# Fitting a nanobody to the surface of a VapC toxin

The surface this nanobody covered was a patch of helices and connecting loops, with leucines, alanines and aromatic rings interspersed among acidic side chains. It belonged to a VapC family toxin of a type II toxin-antitoxin system from Pseudomonadota. All structures and binding effects described here were predicted by computer, not measured in a laboratory.

The target sequence: MIGLDTNVLVRLLTADDENQLEAATRMMTPFEGIAHSFYINDMVLVELVWVLRRLYGFAREDCLLAIQALLNSDAYAFEDRARLAVILNLCKEQEHDFADAMIVFKNTAASCEYTATFDKAMSGLLYVKVI

The starting nanobody: EVQLQASGGGLVQAGGSLRLSCAASGSFIMAPPMAWYRQSPGKERELVAKSVRKRIDYADSVKGRFTISNDAAKNTVDLQMNSLKPEDTAVYYCNAYVLVFSGGLLVVEEVWGQGTQVTVSS

Computed backbone of the complex, before any changes:
């Protein structure tokens, strides 16, 4: 199983560097049809959304589509696939920021009583306290 | 099956303007990055302009004269060509970098439109 850095996913999604895109494709092609070949951690997912939105101007919905495409394939492994699926559906239904939902869900999984924040927009997530 | 439809080529005098348009149709995971390339007789195809949402790259030879614009909601990319020179005479191709699944992997497939002739007379 090979871990993916954020920039590998960025090359696939933007195709903005032909040499790096070709190198990524060549590295991945031998693993076609093999389950759990590539590991994508939660830090990579959060950084990916940030890069696509801030540096490339992807719409929020496009970022959610990218994560959904990865989640729909057995080729990719995650820290917690079930939690990621819940977060993704929540972000689609309730228009929460993906990074905010990731923060809150990971804090809850660590048995935090609540997540403290200055951001009033996060108050719609469970176990959040605006201070 | 993704298809690209390009339009807007033609004959123009030096100093004139043309607008090329390219629309992608078909089934997409998401709106693809799109680009314009050109090829003069006896030369290799070269990048003119590439658009990845708000990130835009221009060839040095067209910078300041050409403007690429995209509409990700409509999967279109346009090339406004101003201050045209005889050296801009070429067949212009639009291209898209489409995400597809291959054996469960996300991979990029290049899709090319048919060329449109741009001729700039002196």
């Amino acid at each position: 199983m090979i871990g993916l850095d954020t920039n590998v996913l960025v090359r696939l999604l933007t195709a903005d560097d032909e040499n790096q895109l070709e190198a990524a494709t060549r590295m991945m092609t031998p693993f076609e049809g093999i389950a759990h070949s590539f590991y994508i951690n939660d830090m990579v997912l959060v950084e990916l959304v940030w890069v696509l939105r801030r540096l490339y101007g992807f719409a929020r919905e496009d970022c959610l589509l990218a994560i959904q495409a990865l989640l729909n394939s057995d080729a990719y492994a995650f820290e917690d696939r079930a939690r990621l699926a819940v977060i993704l559906n929540l972000c689609k239904e309730q228009e929460h920021d993906f990074a905010d939902a990731m923060i809150v869900f990971k804090n809850t999984a660590a048995s935090c009583e609540y997540t403290a924040t200055f951001d009033k927009a996060m108050s719609g997530l469970l176990y959040v306290k605006v201070i | 099956e993704v298809q690209l439809q390009a339009s807007g080529g033609g004959l123009v005098q030096a100093g004139g303007s043309l607008r090329l348009s390219c629309a992608a149709s078909g089934s997409f995971i998401m709106a693809p990055p799109m680009a314009w390339y050109r090829q003069s007789p006896g030369k290799e195809r070269e990048l003119v302009a590439k658009s990845v949402r708000k990130r835009i790259d221009y060839a040095d030879s067209v910078k300041g004269r050409f403007t690429i614009s995209n509409d990700a909601a409509k999967n279109t990319v346009d090339l406004q060509m101003n201050s045209l020179k005889p050296e801009d005479t070429a067949v212009y191709y639009c291209n898209a970098y489409v995400l597809v699944f291959s054996g469960g992997l996300l991979v990029v497939e290049e899709v090319w439109g048919q060329g449109t002739q741009v001729t700039v007379s002196s």

The nanobody's three binding loops shared the interface. CDR1 lay against target Leu13, Thr14 and Leu65, CDR2 followed target Leu55 through Phe58, and CDR3 reached from target Leu12 across to Glu32 and Tyr76. Numbering runs sequentially along each chain, not by an antibody scheme. Every round mutated the working design, meaning the best nanobody so far.

## Round 1: Phe101Tyr

Introducing Phe101Tyr in CDR3 improved predicted binding. The phenylalanine had rested against target Ala69. Tyrosine kept that contact and added a hydrogen bond to the same residue's backbone, so its hydroxyl probably supplied an anchor at no cost in packing. This variant became the working design.

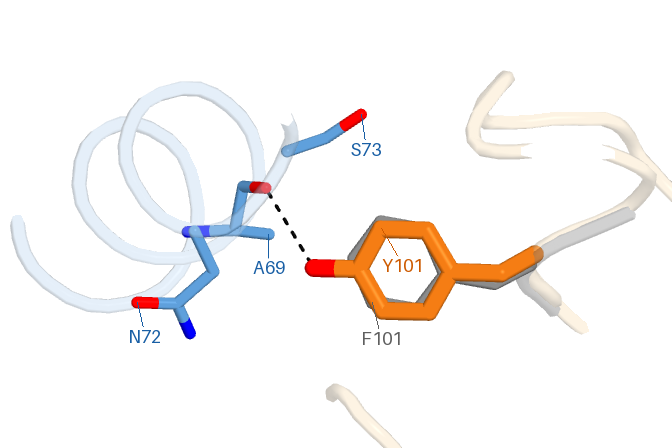
Phe101Tyr near target Ala69, Asn72 and Ser73, with the old side chain gray, the new one orange and target residues blue. Throughout, dashed lines are the polar contacts of just the one model drawn; the text goes by what most predictions agree on, which may be fewer bonds.

## Round 2: Val52His

Val52His, applied to CDR2, yielded a looser predicted binder and was dropped. Valine had nestled against target Thr14 and Tyr56, whereas histidine touched Thr14 and Phe58. Binder Tyr37 and Lys50 also lost their hydrogen bonds to the target, suggesting that the larger, more polar ring unsettled its surroundings.

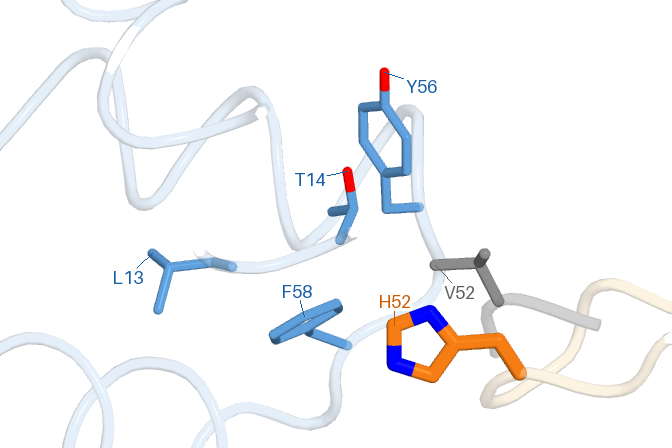
Val52His beside target Thr14, Tyr56 and Phe58.

## Round 3: Tyr101Trp and Leu105Asn

Versus the working design, the Tyr101Trp and Leu105Asn variant was predicted to be far weaker, and it was discarded. These CDR3 mutations removed the tyrosine bonded to target Ala69 and the leucine lying against target Met28, Glu32, Phe38 and Ala75. The variant could not be placed reliably on the target, leaving no new contacts to interpret.

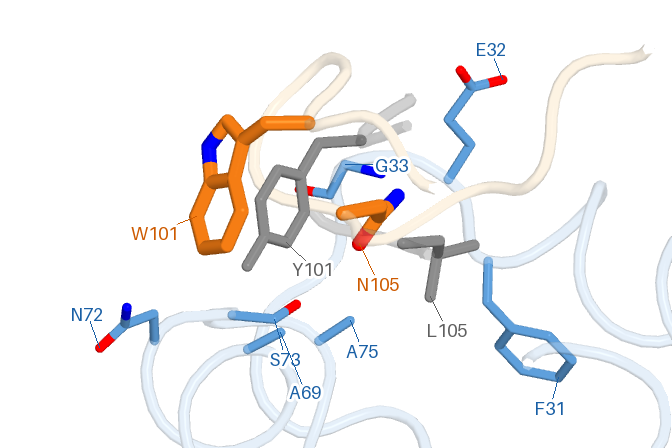
Leu105Asn and Tyr101Trp with target Glu32, Ala69 and Ala75.

## Round 4: Val52Trp and Val108Tyr

Introducing Val52Trp and Val108Tyr brought a steep decline in computed binding. Trp52 traded target Tyr56 for Phe58, while Tyr108 in CDR3 left target Leu21 and spread along Leu12 through Ala15. Both hydrogen-bonded to the target backbone, but binder Met30, Pro33 and Tyr37 lost contacts. Two large rings may have crowded the area around target Thr14. Neither was kept.

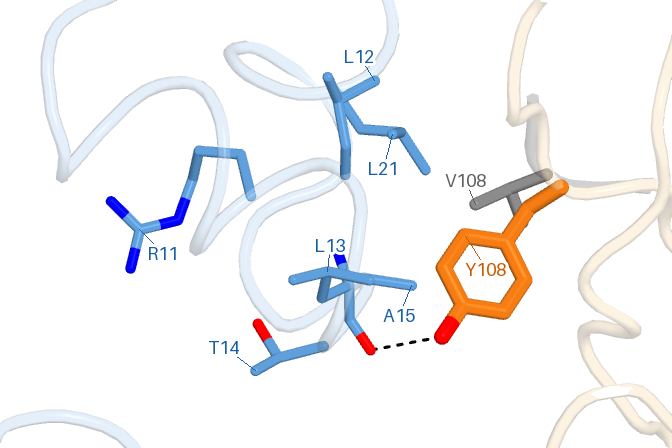
Val108Tyr beside target Leu12, Leu13, Ala15 and Leu21.

## Round 5: Lys54Asp

Lys54Asp, applied to CDR2, yielded a binder predicted to match the working design. Aspartate gave up lysine's hydrogen bond to the backbone of target Arg54 and its packing against Tyr56. It retained the contact with target Gly57 and the backbone-to-backbone bond with Tyr56, which may explain why reversing the charge mattered so little. Lysine stayed.

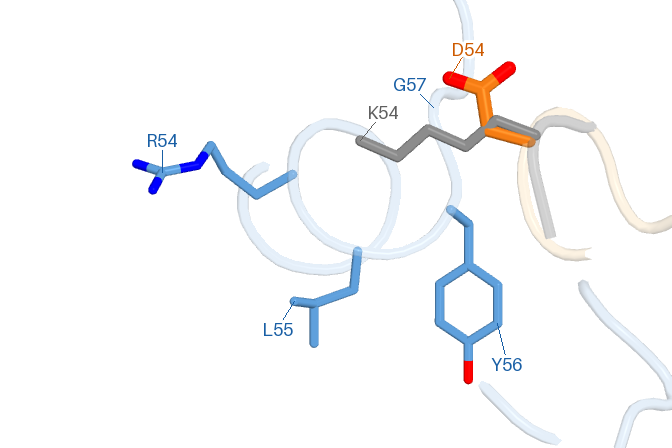
Lys54Asp alongside target Arg54, Tyr56 and Gly57.

## Round 6: Leu105Phe

Compared with the working design, Leu105Phe was expected to be the weaker binder and was set aside. The ring left target Met28, Glu32 and Phe38 for Gly33, Ile34 and Asp74, and binder Ser102 lost its hydrogen bond to target Glu32. Being hydrophobic was apparently not enough without leucine's shape.

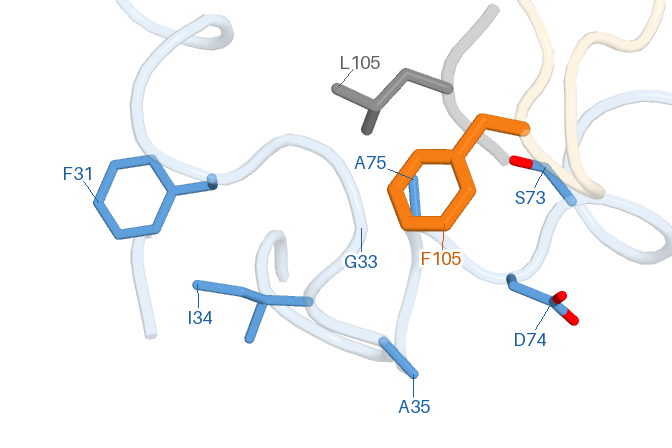
Leu105Phe among target Gly33, Ile34, Asp74 and Ala75.

## Round 7: Lys54Tyr and Leu99Trp

With Lys54Tyr and Leu99Trp came a large drop in predicted binding, so neither advanced. Tyr54 still touched target Gly57 but lost both of lysine's hydrogen bonds. In CDR3, Leu99 had only grazed target Leu12 and Leu13, whereas tryptophan pressed against Leu13, Phe58 and Ala66 and bonded to the Leu13 backbone. The nanobody shifted on the target, perhaps to accommodate the added bulk.

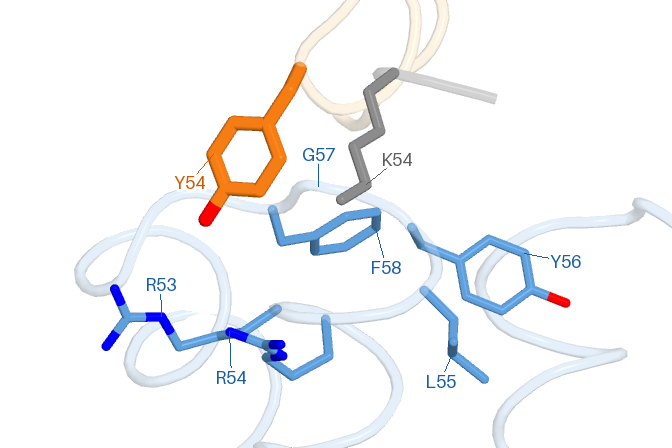
Lys54Tyr near target Arg54, Tyr56 and Gly57.

## Round 8: Gly104Ser and Leu106Tyr

Gly104Ser and Leu106Tyr, applied together in CDR3, yielded a much looser modelled binder and were rejected. Serine preserved glycine's backbone hydrogen bond to target Ser73. Tyrosine, however, moved to target Thr25 and Thr29, abandoning leucine's packing against Ala69 and Leu70 and its backbone bond to Tyr76. That displacement was a plausible cause, although neither mutation was tried alone.

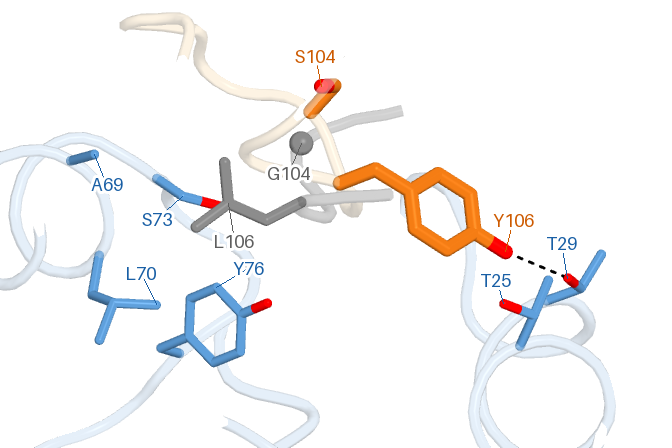
Leu106Tyr and Gly104Ser with target Thr29, Leu70, Ser73 and Tyr76.

## Round 9: Arg55Ile

Against the working design, the CDR2 variant Arg55Ile was predicted to be about as good a binder. Isoleucine leaned on target Leu55 and Tyr56 just as arginine had, suggesting that nonpolar contact counted for more than charge here. With no clear gain, arginine remained.

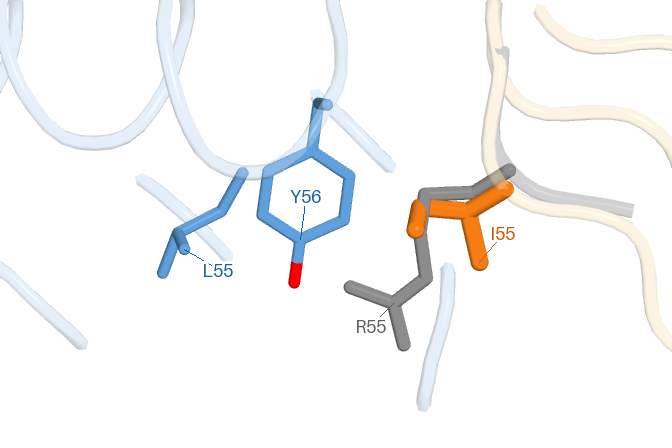
Arg55Ile next to target Leu55 and Tyr56.

## Round 10: Arg55Ser

Introducing Arg55Ser reduced predicted binding, and the mutation was not retained. Serine lost target Leu55 and only brushed Tyr56. Taken with the isoleucine result, this implied that the position needed enough hydrocarbon to cover those two residues.

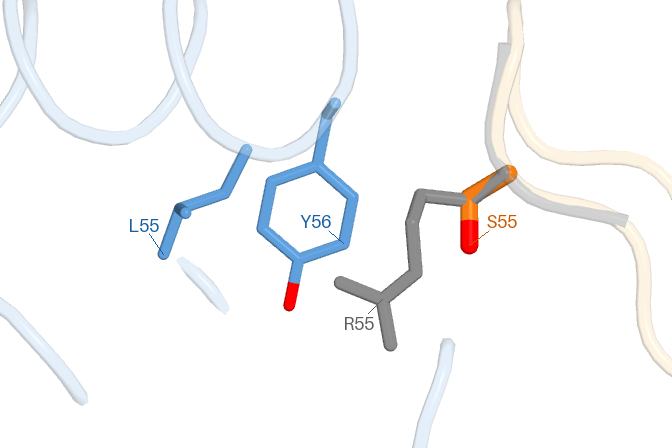
Arg55Ser next to target Leu55 and Tyr56.

## Round 11: Gly103Leu and Val108Phe

Applying Gly103Leu and Val108Phe to CDR3 gave a binder computed to hold less tightly. Leu103 kept the backbone bond to target Gly33 and added contact with Glu32. Phe108 retained target Leu12 and Leu21 while gaining Leu13, Thr14 and Ala15. Binder Met30 and Arg53 each lost some packing, but the contacts did not clearly explain the decline. The pair was dropped.

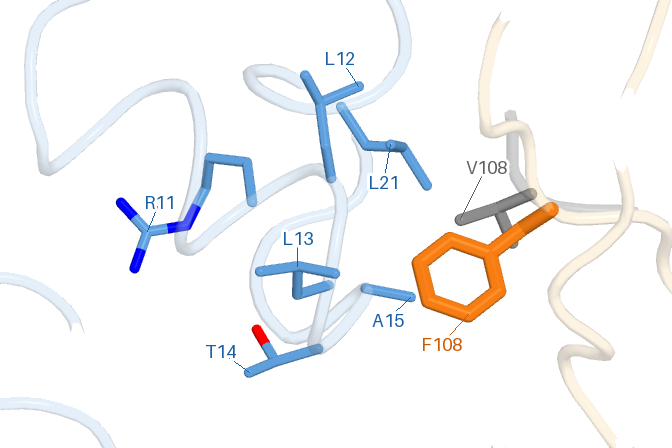
Val108Phe among target Leu12, Leu13, Thr14, Ala15 and Leu21.

## Round 12: Leu105Ser

Relative to the working design, Leu105Ser was by far the weaker predicted binder, so leucine stayed. Serine lost target Met28 and Phe38 and scarcely reached Glu32 or Ala75. Backbone hydrogen bonds from binder Gly103 and Leu106 vanished too, suggesting that leucine's hydrophobic fit had steadied this stretch of CDR3.

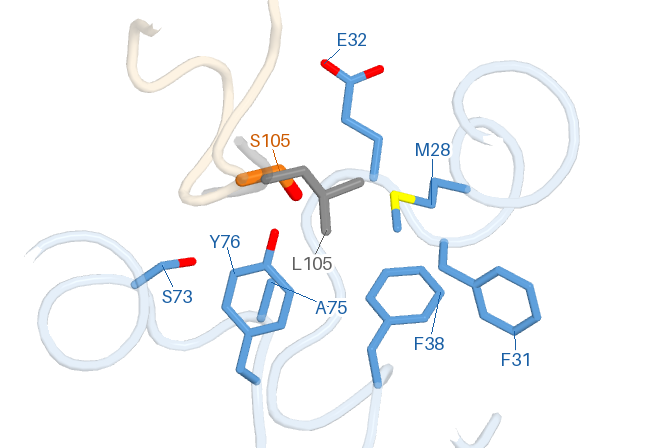
Leu105Ser with target Met28, Glu32, Phe38 and Ala75.

## Round 13: Val52Ile and Lys54Gly

Putting Val52Ile and Lys54Gly into CDR2 lowered modelled binding, and the working design stood. Isoleucine kept target Thr14 but exchanged Tyr56 for Asp16. Glycine lost lysine's hydrogen bonds and hardly met the target, while binder Arg53 and Arg55 also lost packing. Glycine's flexibility may have loosened the loop, though the two effects could not be separated.

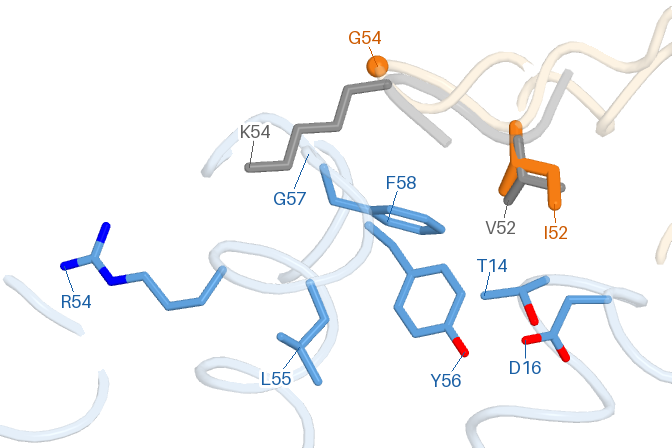
Val52Ile and Lys54Gly near target Thr14, Asp16, Tyr56 and Gly57.

## Round 14: Val52Ile and Gly104Asn

Val52Ile and Gly104Asn, applied together, yielded a tighter predicted binder. This time isoleucine reached target Asp16 while holding both Thr14 and Tyr56. Asn104 kept the backbone bond to target Ser73, settled against Gly33 and Ala75, and hydrogen-bonded to Asp74 and the backbones of Gly33 and Ile34. Binder Gly103 lost its own bond to target Gly33.

An amide can both donate and accept hydrogen bonds, which probably suited these target loops, but neither mutation could take sole credit. Both joined Tyr101 in the working design.

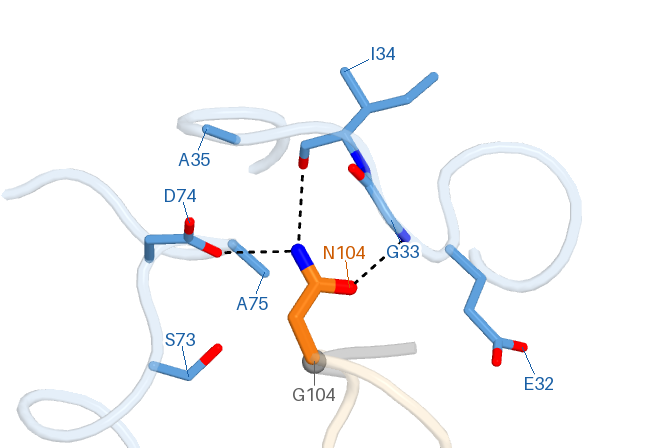
Gly104Asn among target Gly33, Ile34, Ser73, Asp74 and Ala75.

## Round 15: Ser102Arg

Versus the updated working design, the CDR3 variant Ser102Arg was predicted to bind about equally well. Arginine replaced serine's hydrogen bond to target Glu32 with a salt bridge and packing, and also bonded to Thr29. The cost of ordering and desolvating a long, charged side chain may have offset those gains. Serine was retained.

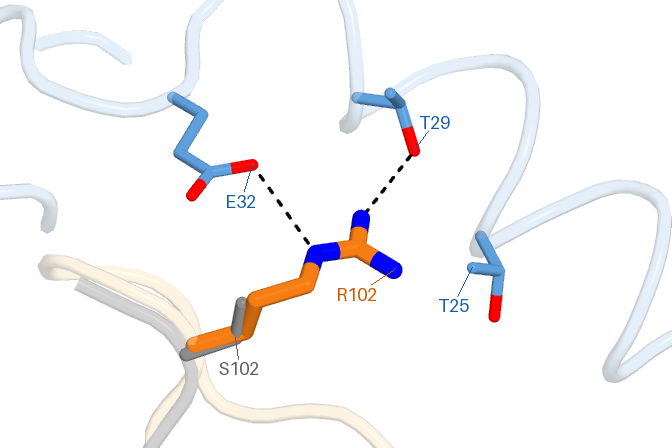
Ser102Arg beside target Thr25, Thr29 and Glu32.

## The final design: Val52Ile, Phe101Tyr and Gly104Asn

The best design came from round 14 and, with these three mutations, was predicted to bind far better than the starting nanobody.

Its sequence: EVQLQASGGGLVQAGGSLRLSCAASGSFIMAPPMAWYRQSPGKERELVAKSIRKRIDYADSVKGRFTISNDAAKNTVDLQMNSLKPEDTAVYYCNAYVLVYSGNLLVVEEVWGQGTQVTVSS

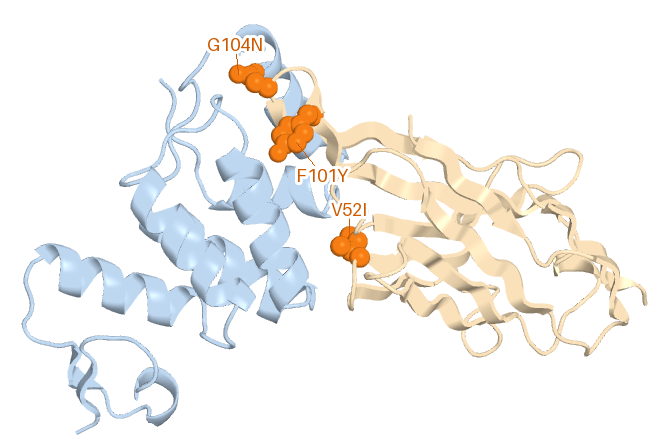
The whole final complex, with the target pale blue, the binder pale orange and the side chains that differ from the start as orange spheres.

## What this target wanted from a binder

The predictions favored medium-sized aliphatic anchors in CDR3: Leu105 against target Met28 and Phe38, Leu106 against target Ala69 and Leu70, and Val108 against target Leu12 and Leu21. The evidence was clearest for Leu105, since the other two were only mutated in pairs. Around these anchors, the favored side chains hydrogen-bonded to the target backbone, as binder Tyr101 and Asn104 did.

In CDR2, the predictions preferred valine or isoleucine at 52, a residue at 54 that preserved the backbone bond to target Tyr56, and enough hydrocarbon at 55 to cover target Leu55 and Tyr56. Charge seemed to matter little at binder positions 54, 55 and 102.

The predictions argued against serine at 55 or 105 and against rings at 52 or 105. Combinations carrying glycine or tyrosine at 54, or aromatics at 99, 106 or 108, also fared poorly. Extra contacts often failed to help when established ones were lost along the way.